Mutating a nanobody against a Burkholderiales HPt domain

The target is an HPt domain-containing protein from Burkholderiales.

Target sequence: MHYDPREALERIDNDTDLLAMLIKVFIKECPNYIGKLQTACDRQDLSALGDAAHNVKGASAAIGFEDCRSLAEELEVTCRQSGVKSISHFENSTARLIEILNTCETPLNDWAKKNRA

Starting nanobody, numbered sequentially along the chain: QVQLVESGGGLVQAGGSLRLSCAASGASSSFGVMTWFRQAPGKEREFVAAVIFKYDLTTYLPSVKGRFTISRDNAKNTVYLQMSSLKPEDTAVYYCGGDENYFGIIYKNPAYWGQGTQVTVSS

In silico complex, binder last:
């Protein structure tokens, strides 16, 4: 996993303290993101799963967490496609997103600590 | 219909202090974050301070850190910006913003924001 928030920093005028706070918020929100993703997936509720993925996509984009943003986008798009999809496809996509959310704290915190002003 | 109303602006001499207030009214508040921005004539709007309510996290524009303090009064549904050691470059219209989404503040376009209150710091 790699984290390079260069573009996200540029949007906020290179305010590293603001980005560090938003990273902390993202990490604190991870249990909520995971809970909603897992619940929607377990219920096979594609509307709720897509909404949960959309929320993660927005939060990830804001802090420039591109690996997470792209997985969340992929899941959201899949949930909103018409037509028949296998349940294992949604389960695999959801599991990949949950895994990155479960493992992101250390690399995100390491960046935030090294780059605080 | 949510409304944000800033108050507490005015004219103050350099080195002085002011406390700005931002009162939220209307529908039940669901803001996850409240912010202060400022805009001087001919300049772009600038982030000043934010508070994330759920986690009680705050952050500040580097040039105001140590001089400004954002705080809230949950009983009054009000956010404050205590400004001290004011400098002429702090002269601006100060806006209060609010958003349900913590991450919305990075776009300098909060979902709700008020009319602004003028702060003028004379040398």
């Amino acid at each position: 996993m790699h984290y390079d928030p260069r573009e996200a920093l540029e949007r906020i005028d290179n305010d590293t303290d603001l980005l560090a706070m938003l990273i902390k918020v993202f990490i604190k929100e991870c249990p909520n993101y995971i809970g909603k993703l897992q619940t929607a997936c377990d219920r096979q509720d594609l509307s709720a799963l897509g909404d949960a993925a959309h929320n993660v996509k927005g939060a990830s984009a804001a802090i420039g967490f591109e690996d997470c943003r792209s997985l969340a986008e992929e899941l959201e798009v899949t949930c909103r496609q018409s037509g028949v999809k296998s349940i294992s496809h949604f389960e695999n996509s959801t599991a990949r997103l949950i895994e990155i959310l479960n493992t992101c704290e250390t690399p995100l915190n390491d960046w935030a600590k090294k780059n605080r002003a | 219909q949510v409304q944000l109303v800033e108050s507490g602006g005015g004219l103050v001499q350099a080195g002085g202090s002011l406390r700005l207030s931002c009162a939220a009214s209307g529908a039940s508040s669901s803001f996850g974050v409240m912010t202060w921005f400022r805009q001087a004539p001919g300049k772009e709007r600038e982030f000043v301070a934010a508070v994330i309510f759920k986690y009680d996290l705050t952050t500040y524009l580097p040039s105001v850190k140590g001089r400004f303090t954002i705080s809230r009064d949950n009983a009054k549904n009000t956010v404050y910006l205590q400004m001290s050691s004011l400098k002429p470059e702090d002269t601006a219209v100060y806006y209060c913003g609010g958003d349900e989404n913590y991450f919305g503040i990075i776009y300098k376009n909060p979902a709700y924001w008020g009319q602004g209150t003028q702060v003028t710091v004379s040398s």

Every structure and effect described here comes from computational prediction, and none is measured.

The first step mutates the nanobody's tyrosine 102 to arginine and phenylalanine 103 to tyrosine, both in CDR3. For this variant, predicted binding is far worse than for the starting design. Tyr102 originally rests against target Val25 and Glu29, while Phe103 fills a hydrophobic pocket formed by target Leu22, Val25, Phe26, Ala59, Ala62 and Ile63. A hydroxyl may be costly to bury there, but the model cannot place the variant reliably. The starting design remains the current lead.

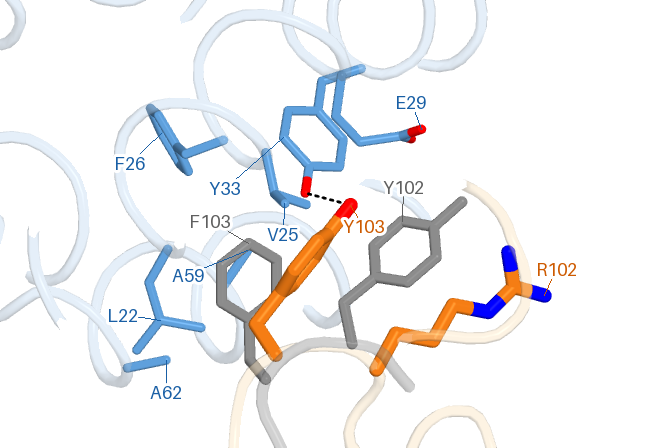
Tyrosine 102 to arginine and phenylalanine 103 to tyrosine near target Val25, Phe26 and Glu29, with old side chains gray, new ones orange and target residues blue. Each close-up shows one of several predicted models, with close polar atoms joined by dashes; the text follows the consensus of the predictions, so the two can differ.

Next come tyrosine 55 to phenylalanine and leucine 57 to lysine, in CDR2. It seems from the prediction that this variant binds far less strongly than the current lead. Tyr55 normally lies against target Lys28 and Glu29, hydrogen bonding to the backbone of the first and to the second. Leu57 touches target Met21, Lys24 and Lys28. The new pose is uncertain, though losing the hydroxyl and putting a positive charge beside two lysines could both hurt.

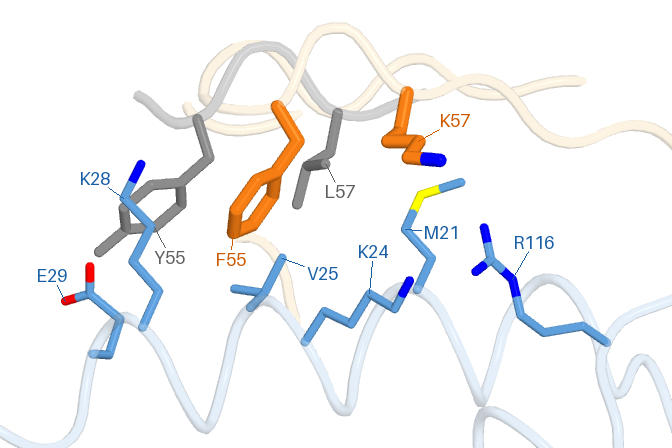
Tyrosine 55 to phenylalanine and leucine 57 to lysine near target Met21, Lys24, Lys28 and Glu29.

With tyrosine 55 to asparagine and leucine 57 to glutamine, the mutant honestly looks like a large step backward in the model. Again no dependable pose emerges. Both amides can hydrogen bond, but they probably make poor substitutes for the ring and hydrocarbon that cover target Met21 and the long stems of Lys24 and Lys28.

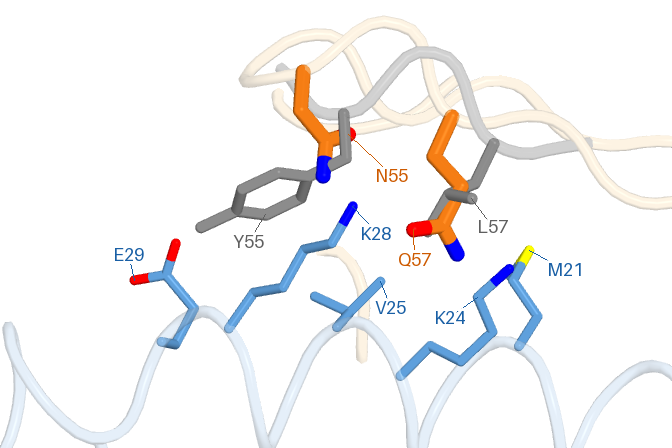
Tyrosine 55 to asparagine and leucine 57 to glutamine near target Met21, Lys24 and Lys28.

According to the structural model, pairing tyrosine 55 to asparagine with threonine 59 to asparagine sharply decreases binding. In the current lead, Thr59 of CDR2 contacts target Leu18 and Met21, nonpolar neighbours that may suit threonine's methyl better than an amide. The variant has no trustworthy pose, and losing the Tyr55 ring could be just as responsible.

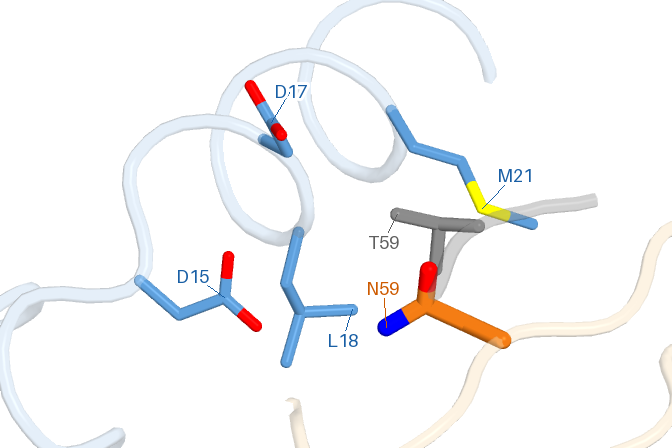
Threonine 59 to asparagine near target Asp17, Leu18 and Met21.

For the variant with isoleucine 52 to threonine and tyrosine 102 to arginine, the predicted interface is much worse. Ile52, in CDR2, sits on target Met21 and Val25, and Tyr102 also covers Val25. Making both more polar plausibly weakens the grip on this hydrophobic stretch of helix, although the complex is too uncertain to show it.

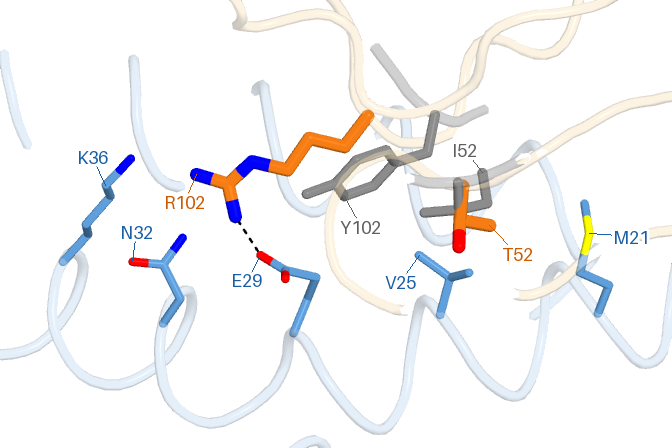
Isoleucine 52 to threonine and tyrosine 102 to arginine near target Met21, Val25 and Glu29.

The next step combines leucine 57 to threonine with isoleucine 106 to leucine, in CDR3. This variant is expected to bind far less strongly than the current lead. Thr57 keeps target Met21 but no longer reaches Lys24 or Lys28. Leu106 adds target Leu18 and Leu22 to the original contacts with Ile12 and Ala62, and Tyr102 gains a hydrogen bond to target Tyr33. Meanwhile Phe103 slips away from target Leu22, Val25 and Phe26, a loss that may outweigh those gains.

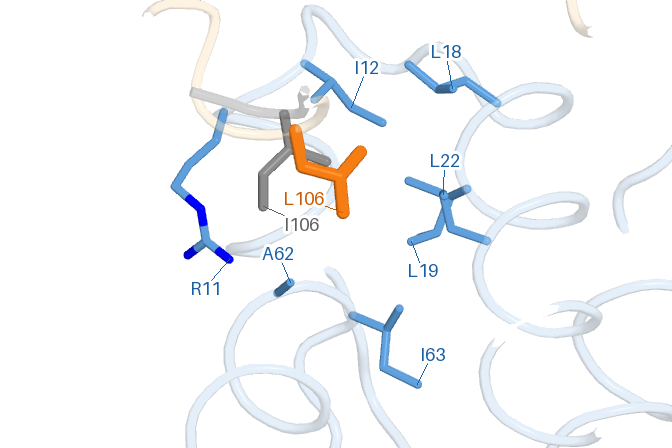
Isoleucine 106 to leucine near target Ile12, Leu18, Leu22 and Ala62.

Changing tyrosine 107 to asparagine and lysine 108 to arginine in CDR3 looks like a major setback in the prediction. Neither residue at 107 has a stable contact, and Arg108 preserves the lysine's salt bridge to target Asp13. Yet Phe103 again loses target Leu22, Val25 and Phe26, suggesting that these positions influence how the loop seats it.

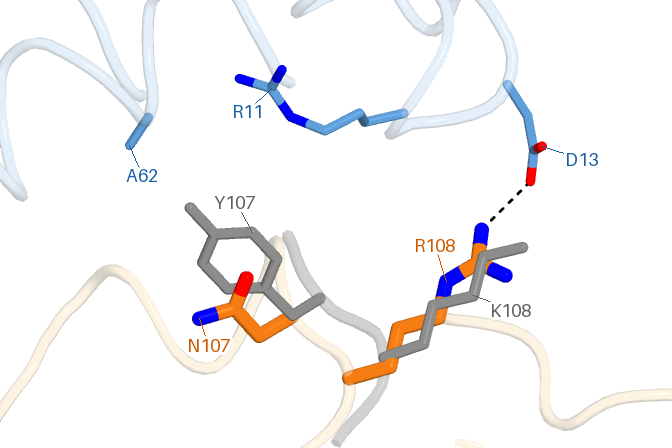
Tyrosine 107 to asparagine and lysine 108 to arginine near target Arg11 and Asp13.

According to the model, phenylalanine 103 to methionine with isoleucine 106 to threonine decreases binding. Met103 stays in the pocket but misses target Phe26 and Ile63, so a flexible chain appears to fill it less fully than a ring. Thr106 retains target Ile12 and Ala62 and adds Leu22, though it brings a hydroxyl into nonpolar surroundings.

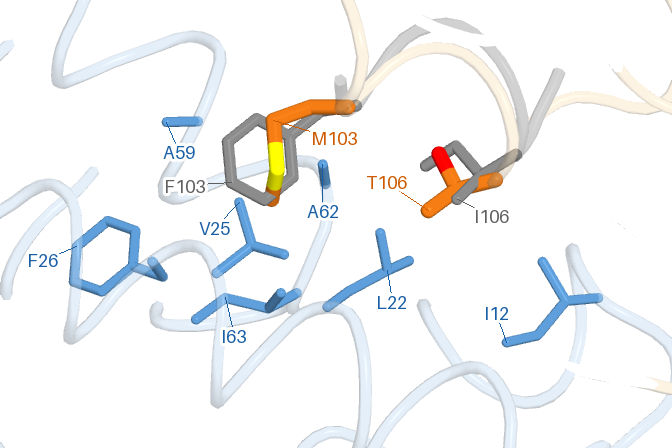
Phenylalanine 103 to methionine and isoleucine 106 to threonine near target Ile12, Leu22, Phe26 and Ile63.

For the variant with phenylalanine 31 to isoleucine, in CDR1, and isoleucine 106 to valine, predicted binding is better. Position 31 has no lasting target contact before or after, and Val106 touches target Ile12 and Ala62 just as isoleucine does. Framework Lys65 comes near target Arg116, a pairing of like charges that would hardly help. The contacts do not explain the gain. Both mutations are carried forward in the new current lead.

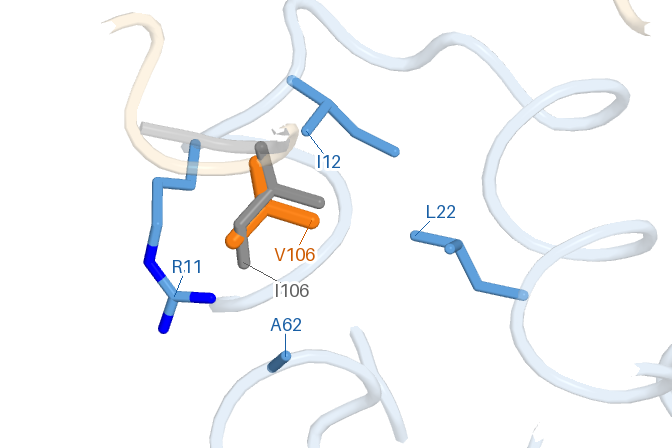
Isoleucine 106 to valine near target Ile12 and Ala62.

With valine 106 to tyrosine and tyrosine 107 to tryptophan, the design is predicted to bind far less strongly than the current lead. Tyr106 extends to target Ala8, Arg11 and Leu22 and hydrogen bonds to Arg11. However, Trp107 only grazes that arginine, which Tyr107 rests against in the current lead, and Phe103 loses target Ile63. Two enlarged neighbours may crowd the loop despite the added contacts.

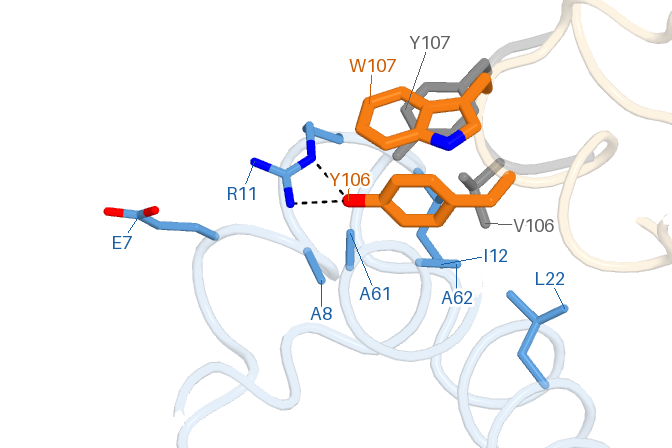
Valine 106 to tyrosine and tyrosine 107 to tryptophan near target Ala8, Arg11 and Ile12.

Honestly, phenylalanine 103 to methionine with tyrosine 107 to tryptophan looks like a step backward in the model. Trp107 keeps target Arg11, but Met103 touches only Ala59 and Ala62 of the target pocket. Tyr102 picks up target Leu22 while leaving Glu29, and Thr59 loses target Leu18. Incomplete filling of the pocket is again a likely contributor.

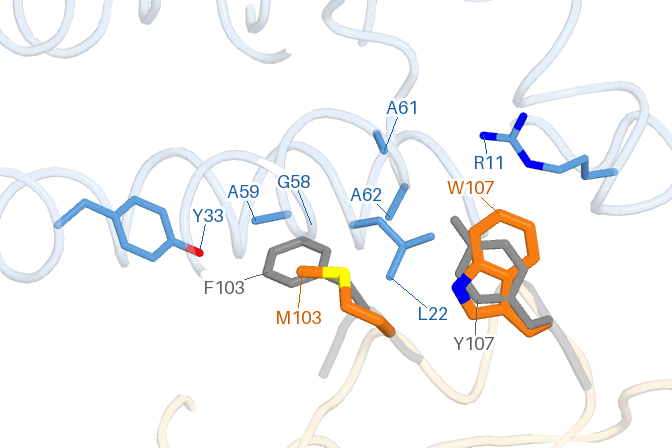
Phenylalanine 103 to methionine and tyrosine 107 to tryptophan near target Arg11, Ala59 and Ala62.

According to the structural model, tyrosine 55 to phenylalanine together with tyrosine 102 to phenylalanine reduces binding. Both rings keep their packing, Phe55 against target Val25, Lys28 and Glu29, and Phe102 against Val25 and Glu29. What disappears is the hydrogen bonding from position 55 to Glu29 and the Lys28 backbone. That points to the Tyr55 hydroxyl, although the pair does not isolate it.

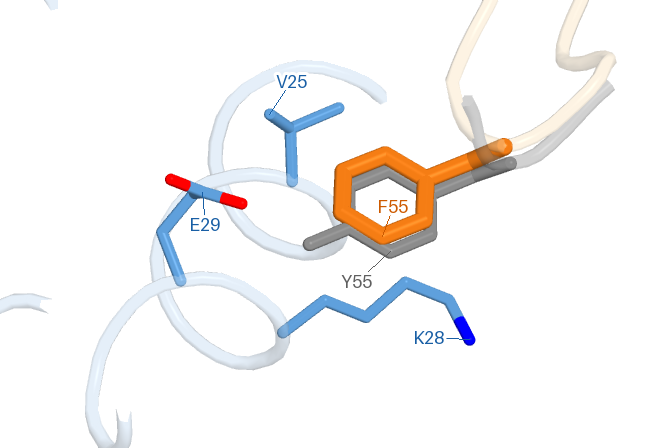
Tyrosine 55 to phenylalanine near target Val25, Lys28 and Glu29.

For the variant with isoleucine 52 to tyrosine and leucine 57 to isoleucine, the modelled interface binds worse. Both positions keep their partners, but Tyr55 loses target Val25 and Thr59 loses target Leu18. A bulky ring at 52 or altered branching at 57 may nudge CDR2 out of its close fit.

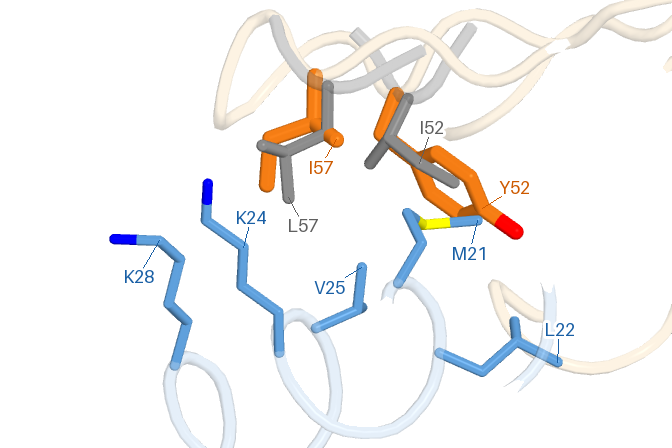
Isoleucine 52 to tyrosine and leucine 57 to isoleucine near target Met21, Lys24 and Val25.

Next are valine 33 to isoleucine, in CDR1, and isoleucine 52 to valine. It seems from the prediction that this variant binds more strongly than the current lead. Position 33 makes no consistent target contact either way, and Val52 still covers target Met21 and Val25. Lys65 moves clear of target Arg116, but that also happens in several weaker variants. One position gains a carbon as the other loses one, so subtle repacking is possible, though the contacts offer no clear reason. This variant becomes the current lead.

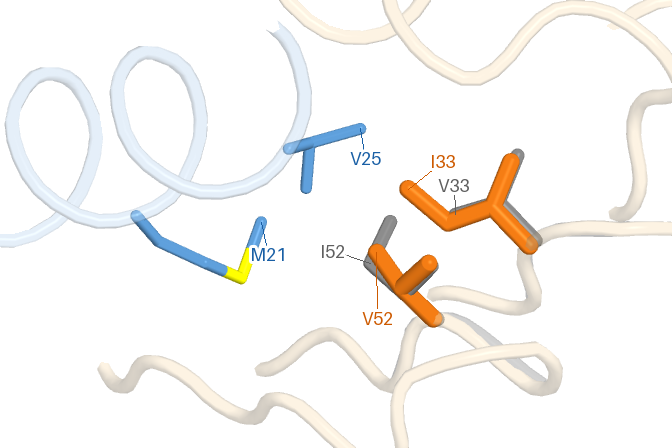
Valine 33 to isoleucine and isoleucine 52 to valine near target Met21 and Val25.

In CDR3, isoleucine 105 to valine with asparagine 109 to aspartate looks like a wash in the model. Ile105 spans target Leu18 and Leu22, whereas Val105 keeps only Leu22. Position 109 stays off the interface, which may be why its new charge is tolerated. The current lead is unchanged.

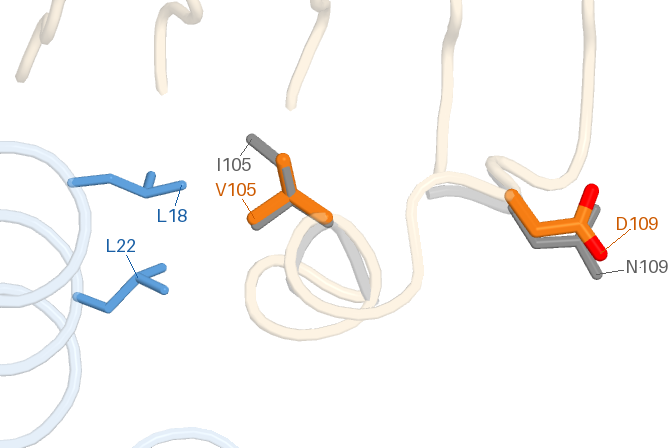
Isoleucine 105 to valine and asparagine 109 to aspartate with target Leu18 and Leu22.

According to the model, glycine 104 to alanine with isoleucine 105 to valine leaves binding essentially unaffected. Here Val105 reaches both target leucines, Ala104 has no regular contact, and Thr59 gains a hydrogen bond to the backbone of target Asp17. A slightly smaller hydrophobic residue thus appears adequate at 105, but neither mutation is kept.

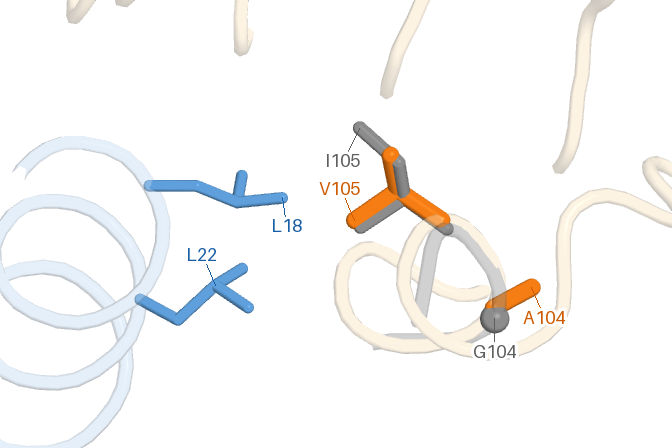
Glycine 104 to alanine and isoleucine 105 to valine near target Leu18 and Leu22.

For the variant with tyrosine 55 to leucine and threonine 58 to serine, both in CDR2, predicted binding is worse. Position 58 only brushes target Met21 in either form. Leu55 lies against target Val25 and Lys28 but gives up Glu29 and both hydrogen bonds, suggesting that hydrophobic bulk alone is not enough here.

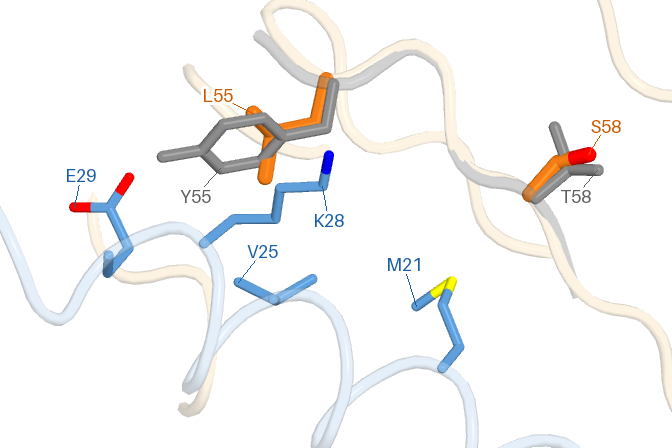
Tyrosine 55 to leucine and threonine 58 to serine near target Val25, Lys28 and Glu29.

Combining tyrosine 55 to leucine with tyrosine 102 to phenylalanine gives a variant expected to bind far less strongly than the current lead. Leu55 again lacks the hydrogen bonds. This time Phe102 leaves target Glu29 and enters the hydrophobic pocket, while Phe103 loses target Leu22 and Val25 and shifts toward Gly58. The earlier Phe102 variant shows no such move, so the rearrangement probably depends on the combination.

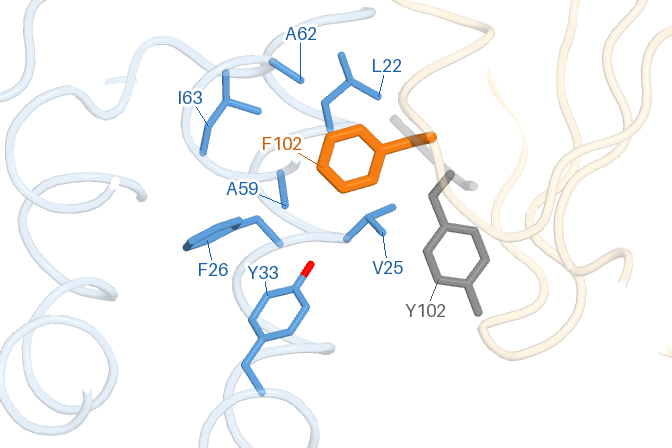
Tyrosine 102 to phenylalanine near target Leu22, Val25, Phe26 and Ile63.

Honestly, threonine 59 to tyrosine with isoleucine 105 to aspartate looks like a step backward in the prediction. Tyr59 hydrogen bonds to target Asp15 and touches Asp17 and Leu18, but leaves Met21. Asp105 loses both target leucines, as might be expected of a charge facing hydrocarbon. The salt bridge from Lys65 to target Asp17 also breaks, Phe103 loses target Ile63, and Val106 loses target Ile12. The new contacts apparently cannot make up for this.

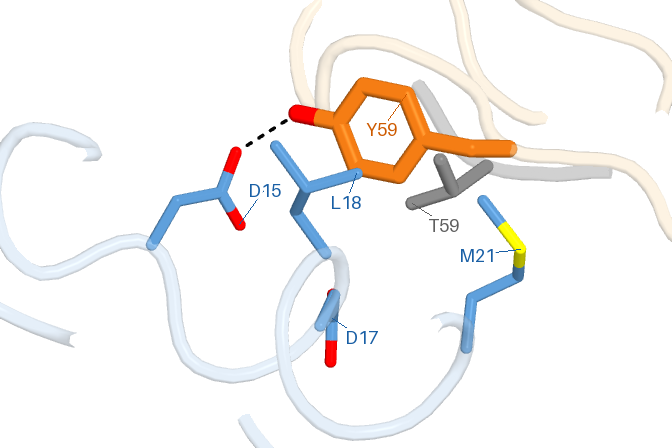
Threonine 59 to tyrosine near target Asp15, Asp17 and Leu18.

The best design overall carries phenylalanine 31 to isoleucine, valine 33 to isoleucine, isoleucine 52 to valine and isoleucine 106 to valine. Its interface is confidently modelled, and it is predicted to bind far better than the starting nanobody.

Final sequence: QVQLVESGGGLVQAGGSLRLSCAASGASSSIGIMTWFRQAPGKEREFVAAVVFKYDLTTYLPSVKGRFTISRDNAKNTVYLQMSSLKPEDTAVYYCGGDENYFGIVYKNPAYWGQGTQVTVSS

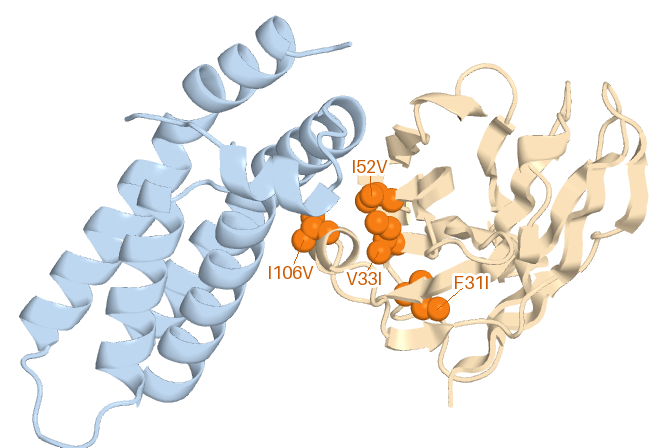
The whole final complex, with the target pale blue, the nanobody pale orange and side chains that differ from the start as orange spheres.

The predictions favor a nanobody that seats Phe103 fully in the target pocket of Leu22, Val25, Phe26, Ala59, Ala62 and Ile63. Around it they favor compact hydrophobic side chains: valine at 52 against target Met21 and Val25, isoleucine or valine at 105 against target Leu22 and Leu18, and valine at 106 against target Ile12 and Ala62. Leu57 and Thr59 complete the cover over target Met21. Ile31 and Ile33 accompany the gains without steadily touching the target, and their separate contributions are unknown.

At the polar rim, the favored design keeps Tyr55 with both ring and hydroxyl, Tyr102 beside target Glu29, and Tyr107 against target Arg11. It also retains salt bridges from Lys54, Lys65 and Lys108 to target Glu29, Asp17 and Asp13, respectively. The predictions argue against polar or charged replacements over the hydrophobic patch, large rings at 52 or 106, and any mutation that unseats Phe103, even when it adds contacts elsewhere.